The target is 8-oxo-dGTP diphosphatase from Bacillaceae.

Target sequence: MQRVTNAIYINQNHVLMIKKPRRNWYSAPGGKMEFGESITQAVIREFQEETGFTLKNPKLSSVFTFVMDQEEEWMLFTYFSEEADGKLLSETPEGKLEWIPINQVLNLPMAKGDKEIIKHAINQPQSVLSGTFYYSKEFELQRQRLDEWLTKEDRV

Starting nanobody sequence: EVQLVESGGGVVQPGGSLRLSCAASGSKFGILIMAWYRQAPGKQRELVALISSRGRTKSADSVKGRFTISRVNAKDTVYLQMNSLRPEDTALYYCYMVEPDLSGPEGYWGQGTLVTVSS

Predicted starting complex, target first:
């Protein structure tokens, strides 16, 4: 099973995104885990490679399983951070780095599952969201399952 | 970005064999499905064979028993062994691979390698 990581980095009410040239779609910087890495090690390494920034105090925001055509599956671990060191790269092989205002980021063209992930990271960065996204072999989101949970207040 | 490099095409007599290969470079997320498609002159592109990341295979009925798909995950490489070639196998053969992009799955195409089966 493939395991991939990304991070939602916010600075001055802007989210750092990659605009992919193929579809002109946006995604958060990241990549696959390497042999022996923790998910935290992987996200810090991938984010630095893609952006030039070394994340500080990244916090796990969501864990998702992706399923495509009942044949392939992978996991995505998304982190949230508001602190980083380093200097932003001018470009990456993956696409163009852009700062997107928080109030506009969910209006960008992107995979529908990513919108749920980004929304959670921005609005509830102190909790972990989990679920499953189901894609067709034509890359259309067919179904999603967000795990429901109760707050401590709701349980009492 | 993922780039696909195909090789192994050529001219062969009926009944002959060829082995196509395709290697991926620049993968950030790991390759899921690997496949071969072909397009003959005046026809639509069609699936020849595919292999999942877990090694499950499917082949078009027209090539069953003659063509075998395989992969080497350590090299991000897919192969198509083509035996008992027929004139109707003449086509441009395309490598196709899927990567789990952060924006969902993403598919990539090679430029194609020509296979000509003629006497």
């Amino acid at each position: 099973m493939q395991r991939v990581t990304n991070a939602i980095y916010i600075n001055q009410n802007h989210v750092l995104m990659i605009k992919k040239p193929r579809r002109n779609w946006y995604s958060a910087p990241g990549g696959k885990m390497e042999f022996g890495e923790s998910i935290t090690q992987a996200v810090i390494r991938e984010f630095q490679e893609e952006t030039g920034f070394t994340l500080k105090n990244p916090k796990l925001s969501s864990v998702f399983t992706f399923v495509m055509d009942q044949e392939e599956e992978w996991m995505l671990f998304t982190y949230f951070s508001e602190e980083a060191d380093g200097k932003l790269l001018s470009e990456t092989p993956e696409g163009k780095l852009e700062w997107i205002p928080i109030n506009q980021v969910l209006n960008l063209p992107m995979a529908k599952g990513d919108k749920e992930i980004i929304k959670h990271a921005i609005n509830q960065p102190q909790s972990v969201l989990s679920g499953t996204f189901y894609y067709s072999k034509e890359f259309e989101l067919q179904r999603q399952r967000l795990d429901e949970w109760l707050t401590k207040e709701d349980r009492v | 970005e993922v780039q696909l490099v195909e090789s192994g095409g050529g001219v062969v007599q009926p009944g002959g064999s060829l082995r196509l290969s395709c290697a991926a470079s620049g993968s950030k997320f790991g390759i899921l499905i690997m496949a071969w498609y072909r397009q003959a002159p005046g026809k639509q592109r069609e699936l020849v064979a595919l292999i999942s990341s877990r090694g499950r295979t499917k082949s078009a009925d027209s090539v069953k028993g003659r063509f075998t798909i395989s992969r080497v995950n350590a090299k991000d490489t897919v192969y198509l062994q083509m035996n008992s070639l027929r004139p109707e196998d003449t086509a441009l053969y395309y490598c196709y691979m899927v990567e789990p992009d952060l924006s969902g799955p993403e598919g990539y195409w090679g430029q194609g390698t020509l296979v000509t089966v003629s006497s």

All structures and outcomes here are computed predictions rather than measurements, and real binding may differ.

Q: What does the swap E106D, in the binder's CDR3 loop, do?

A: The modelled interface improves. E106 rests against target R22 and forms a salt bridge with it. The shorter aspartate bridges to both R22 and R23 and leans on R23, so it may place its charge better between these arginines. This design becomes the parent, the best so far, on which the next step builds.

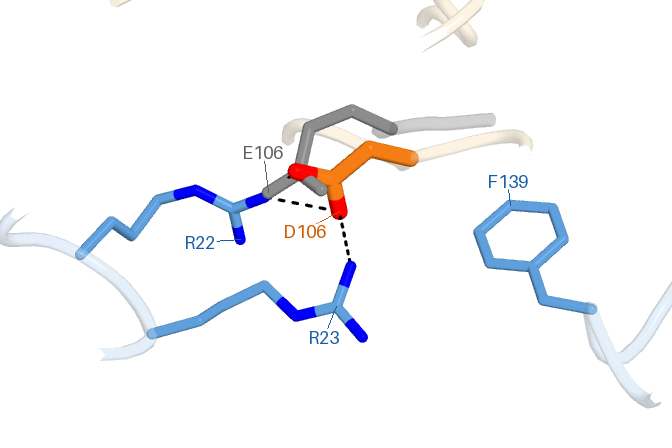
E106D beside target R22, R23 and F139, with the old side chain gray, the new one orange and target residues blue. Here and below, any dashes link polar atoms that lie close in one sampled model; a bond that most other predictions lack is treated as absent in the text.

Q: How does F29Y in CDR1 fare?

A: The modelled interface deteriorates, and the parent stays. F29 lies against target V4 and G31. Tyrosine keeps G31 and hydrogen-bonds to target K20 but leaves V4, while binder L102 loses its backbone hydrogen bond to target W74. Accommodating the hydroxyl may disturb both loops.

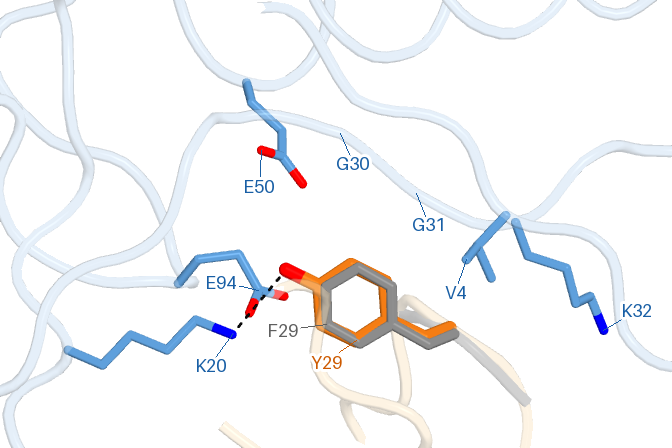
F29Y among target V4, K20 and G31.

Q: What follows from reversing a CDR2 charge with R56D?

A: The modelled interface is essentially unchanged. R56 forms a salt bridge with target E71, whereas aspartate finds no lasting partner, and binder S52 also loses hold of E71. These contacts seem to contribute little. The parent keeps R56.

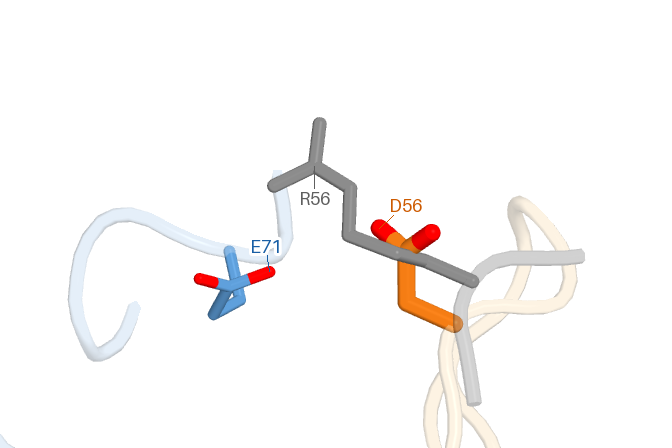
R56D next to target E71.

Q: And G104S, in CDR3?

A: This swap improves the modelled interface. Glycine only grazes the target, but serine hydrogen-bonds to target R23 and sits against W25. Binder D101 and the P105 backbone also engage R23, which plausibly outweighs contacts lost elsewhere. G104S joins E106D in the parent.

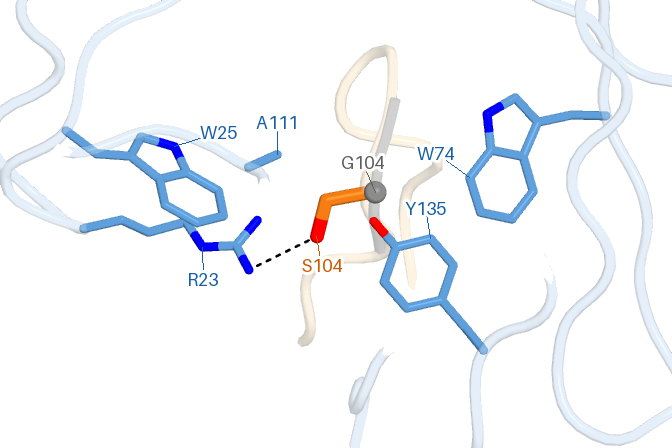
G104S with target R23, W25 and W74.

Q: What happens when D106Y puts an aromatic ring into CDR3?

A: The modelled interface holds level, so D106 stays. The salt bridges to target R22 and R23 go, as does the bond from the binder's G107 backbone to R22. Tyrosine lies against both arginines instead, suggesting that packing can substitute for charge here.

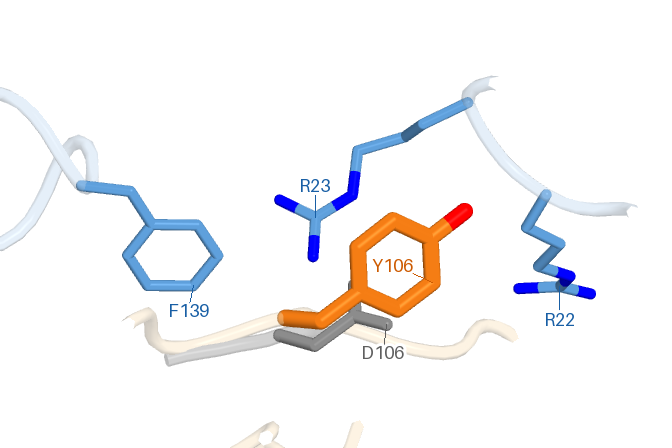
D106Y near target R22, R23 and F139.

Q: How do the CDR3 swaps V98F and L102I fare together?

A: The modelled interface deteriorates sharply, and neither is kept. At binder position 98, phenylalanine retains target M68 but loses F139. L102 touches target N6 and L76 and bonds to W74 through its backbone, whereas isoleucine meets F139 instead. The binder shifts, bringing its D101 near the like-charged target E94. Extra bulk or altered branching could be responsible.

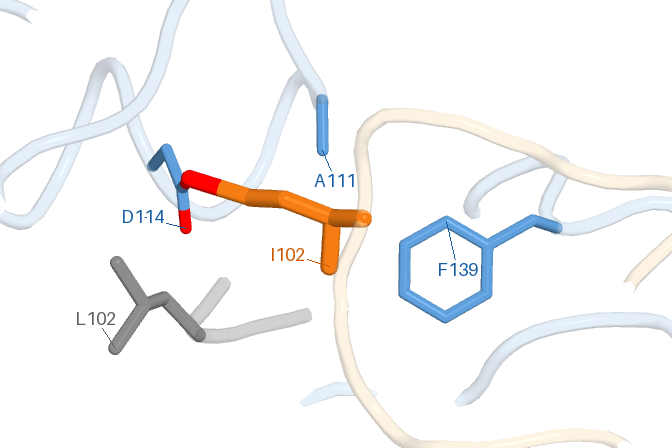
L102I with target A111, D114 and F139, the old binder overlaid on the new pose.

Q: What does proline do in CDR3, as D106P?

A: It brings a large deterioration in the modelled interface and is dropped. Proline gives up the salt bridges to target R22 and R23 and merely brushes E138 and F139. Binder D101, L102 and S103 lose contacts too, so its rigid backbone may reshape the loop.

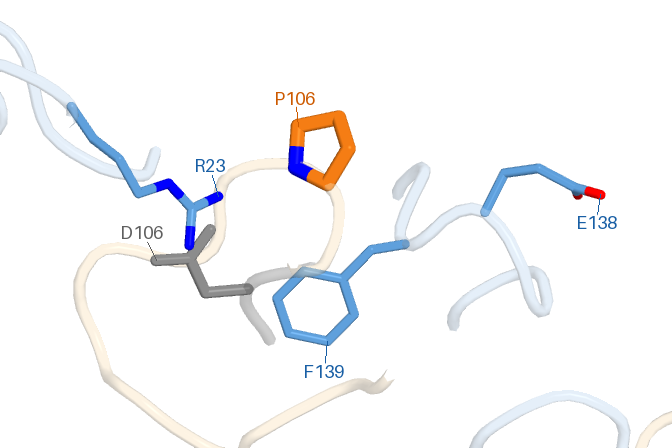
D106P with target R23, E138 and F139, the old binder overlaid on the new pose.

Q: What comes of pairing S103N with S104G in CDR3?

A: The modelled interface deteriorates greatly. S103 touches target F66 and hydrogen-bonds to D114 and, through its backbone, Y135. Asparagine instead lies against target W25, S27 and D114 and bonds to the Y26 backbone. Glycine surrenders the contacts with target R23 and W25. Undoing G104S probably explains some of the loss, but the step does not separate the swaps. Both serines stay.

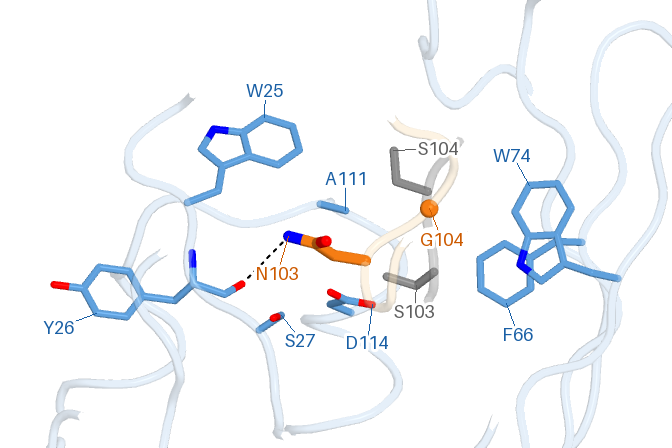
S103N and S104G among target W25, Y26, S27, F66 and D114.

Q: What about lysines in CDR1 and CDR3, with F29K and D106K?

A: A steep deterioration of the modelled interface follows, and the parent stands. K29 leaves target V4 and G31 and sits near the positive K20. K106 still touches target R23 but cannot form aspartate's salt bridges. Binder K28 also loses its bridges to target E46 and E49. Charge repulsion at either swapped site is a plausible cause.

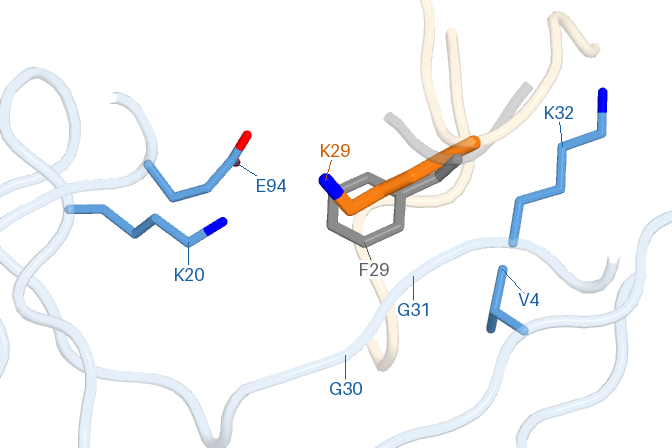
F29K beside target V4, K20 and G31.

Q: How does the hydrophobic CDR3 swap S104L turn out?

A: The modelled interface stays about the same, and S104 remains. Leucine trades serine's hydrogen bond to target R23 for packing that extends from W25 to A111 and Y135. Binder D101 and P105 also release R23. The added nonpolar contact appears to balance the polar losses.

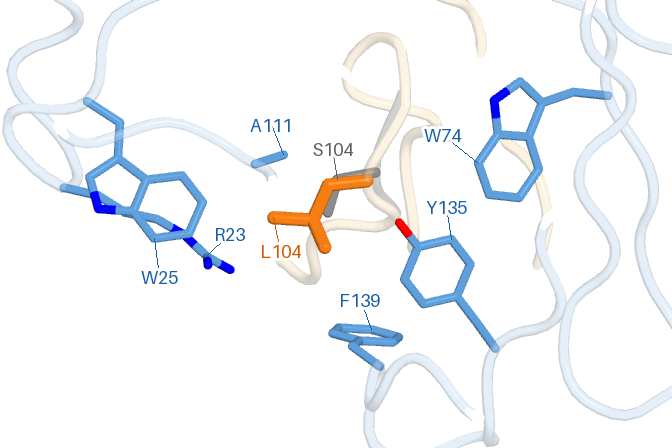
S104L with target R23, W25, A111 and Y135.

Q: What do S104D and G107A do together in CDR3?

A: With this pair the modelled interface deteriorates, so neither is adopted. D104 turns from target R23 and W25 to K20 and R22, forming a salt bridge with R22, while A107 keeps glycine's backbone bond to R22. Binder D101 loses R23 and approaches target E94, and binder L102 loses its bond to target W74. The new bridge may come at the expense of the loop's fit.

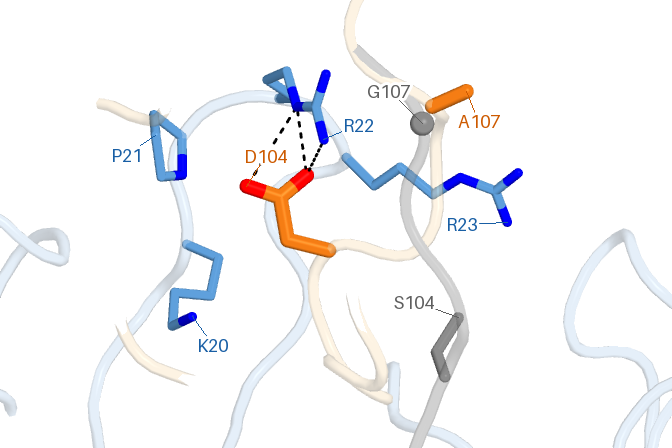
S104D and G107A with target K20, R22 and R23, the old binder overlaid on the new pose.

Q: And if S104D comes with K28S in CDR1?

A: Again the modelled interface deteriorates, leaving the parent in place. K28 forms salt bridges with target E46, E49 and E50. Serine loses them all, though it keeps a backbone bond to target K32 and hydrogen-bonds to E94. D104 once more leaves target R23 for R22. Removing a positive charge from an acidic cluster is probably costly, but neither swap is tested alone.

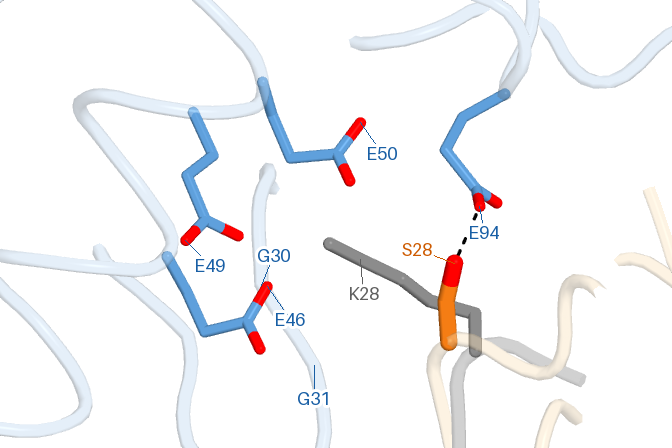
K28S among target E46, E49, E50 and E94.

Q: What is the effect of G30D in CDR1 with S104R in CDR3?

A: The modelled interface improves, and both swaps enter the parent. Where glycine hardly reaches the target, D30 forms a salt bridge with target K32, and touches Q2 and bonds to it through its backbone. R104 gives up serine's bond to target R23 and lies along W25, A111 and Y135. Binder K28 exchanges target E49 for E94 as a salt-bridge partner. Leucine packs similarly at 104 without benefit, which hints at a role for D30, but neither swap can be credited alone.

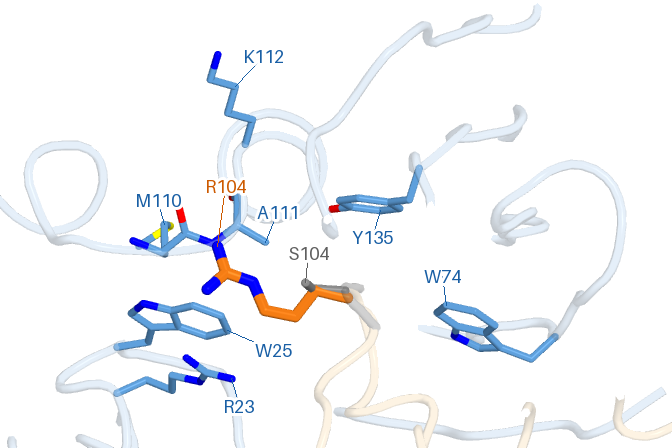
S104R with target R23, W25, A111 and Y135.

Q: How does the CDR3 pair L102T and S103W fare?

A: The modelled interface deteriorates severely, and both are discarded. Threonine keeps leucine's contacts with target V4 and G30 but lacks the backbone bond to W74. Tryptophan touches a broad patch including target N6, I8, L76 and I118, yet loses serine's hydrogen bonds to D114 and Y135. The wider packing apparently cannot replace those bonds.

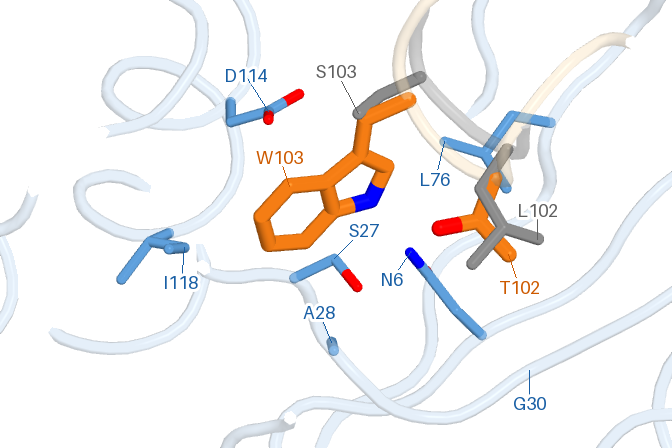
L102T and S103W among target N6, G30, L76, D114 and I118.

Q: What does S103R do on its own in CDR3?

A: It makes the modelled interface deteriorate sharply, so S103 stays. Serine's contacts with target F66, D114 and Y135 give way to faint touches on A28 and D114, with no salt bridge despite D114's opposite charge. This site seems to suit a small hydrogen-bonding side chain.

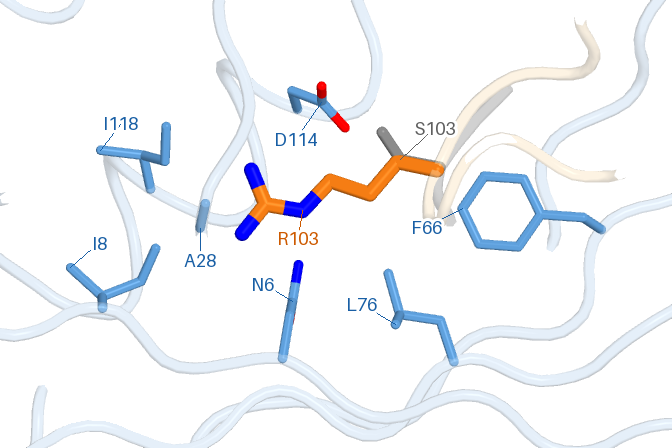
S103R near target A28, F66 and D114.

The best design overall carries G30D, S104R and E106D, and its modelled interface is greatly improved over the start.

Final sequence: EVQLVESGGGVVQPGGSLRLSCAASGSKFDILIMAWYRQAPGKQRELVALISSRGRTKSADSVKGRFTISRVNAKDTVYLQMNSLRPEDTALYYCYMVEPDLSRPDGYWGQGTLVTVSS

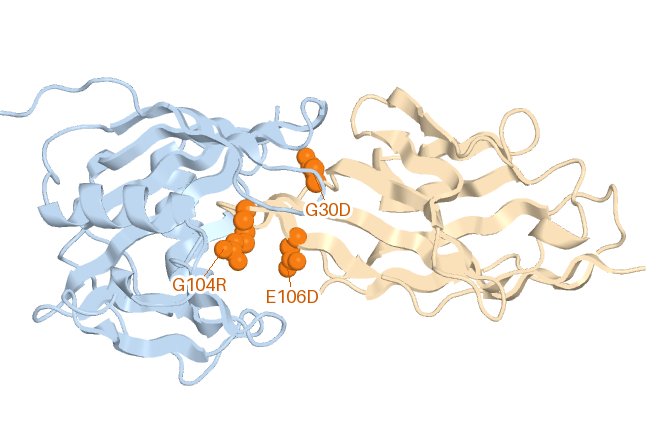
The final complex, with the target pale blue, the binder pale orange and side chains that differ from the start as orange spheres.

The predictions favor a binder that matches this target's charged patches while preserving the fit of CDR3. In CDR1, that means lysine at 28 facing the target's glutamates, phenylalanine at 29 against target V4 and G31, and possibly aspartate at 30 beside target K32. In CDR3, they favor keeping V98 and L102, a small serine at 103 bonded to target D114, and a side chain at 104 that reaches target W25, such as serine, leucine or arginine. At 106, aspartate or tyrosine suits target R22 and R23. The salt bridge from binder R56 appears dispensable.

The predictions disfavor tyrosine at 29, arginine at 103 and proline at 106. On the less certain evidence of paired swaps, they also argue against removing K28, lysines at 29 and 106, other enlargements at 103, and aspartate at 104.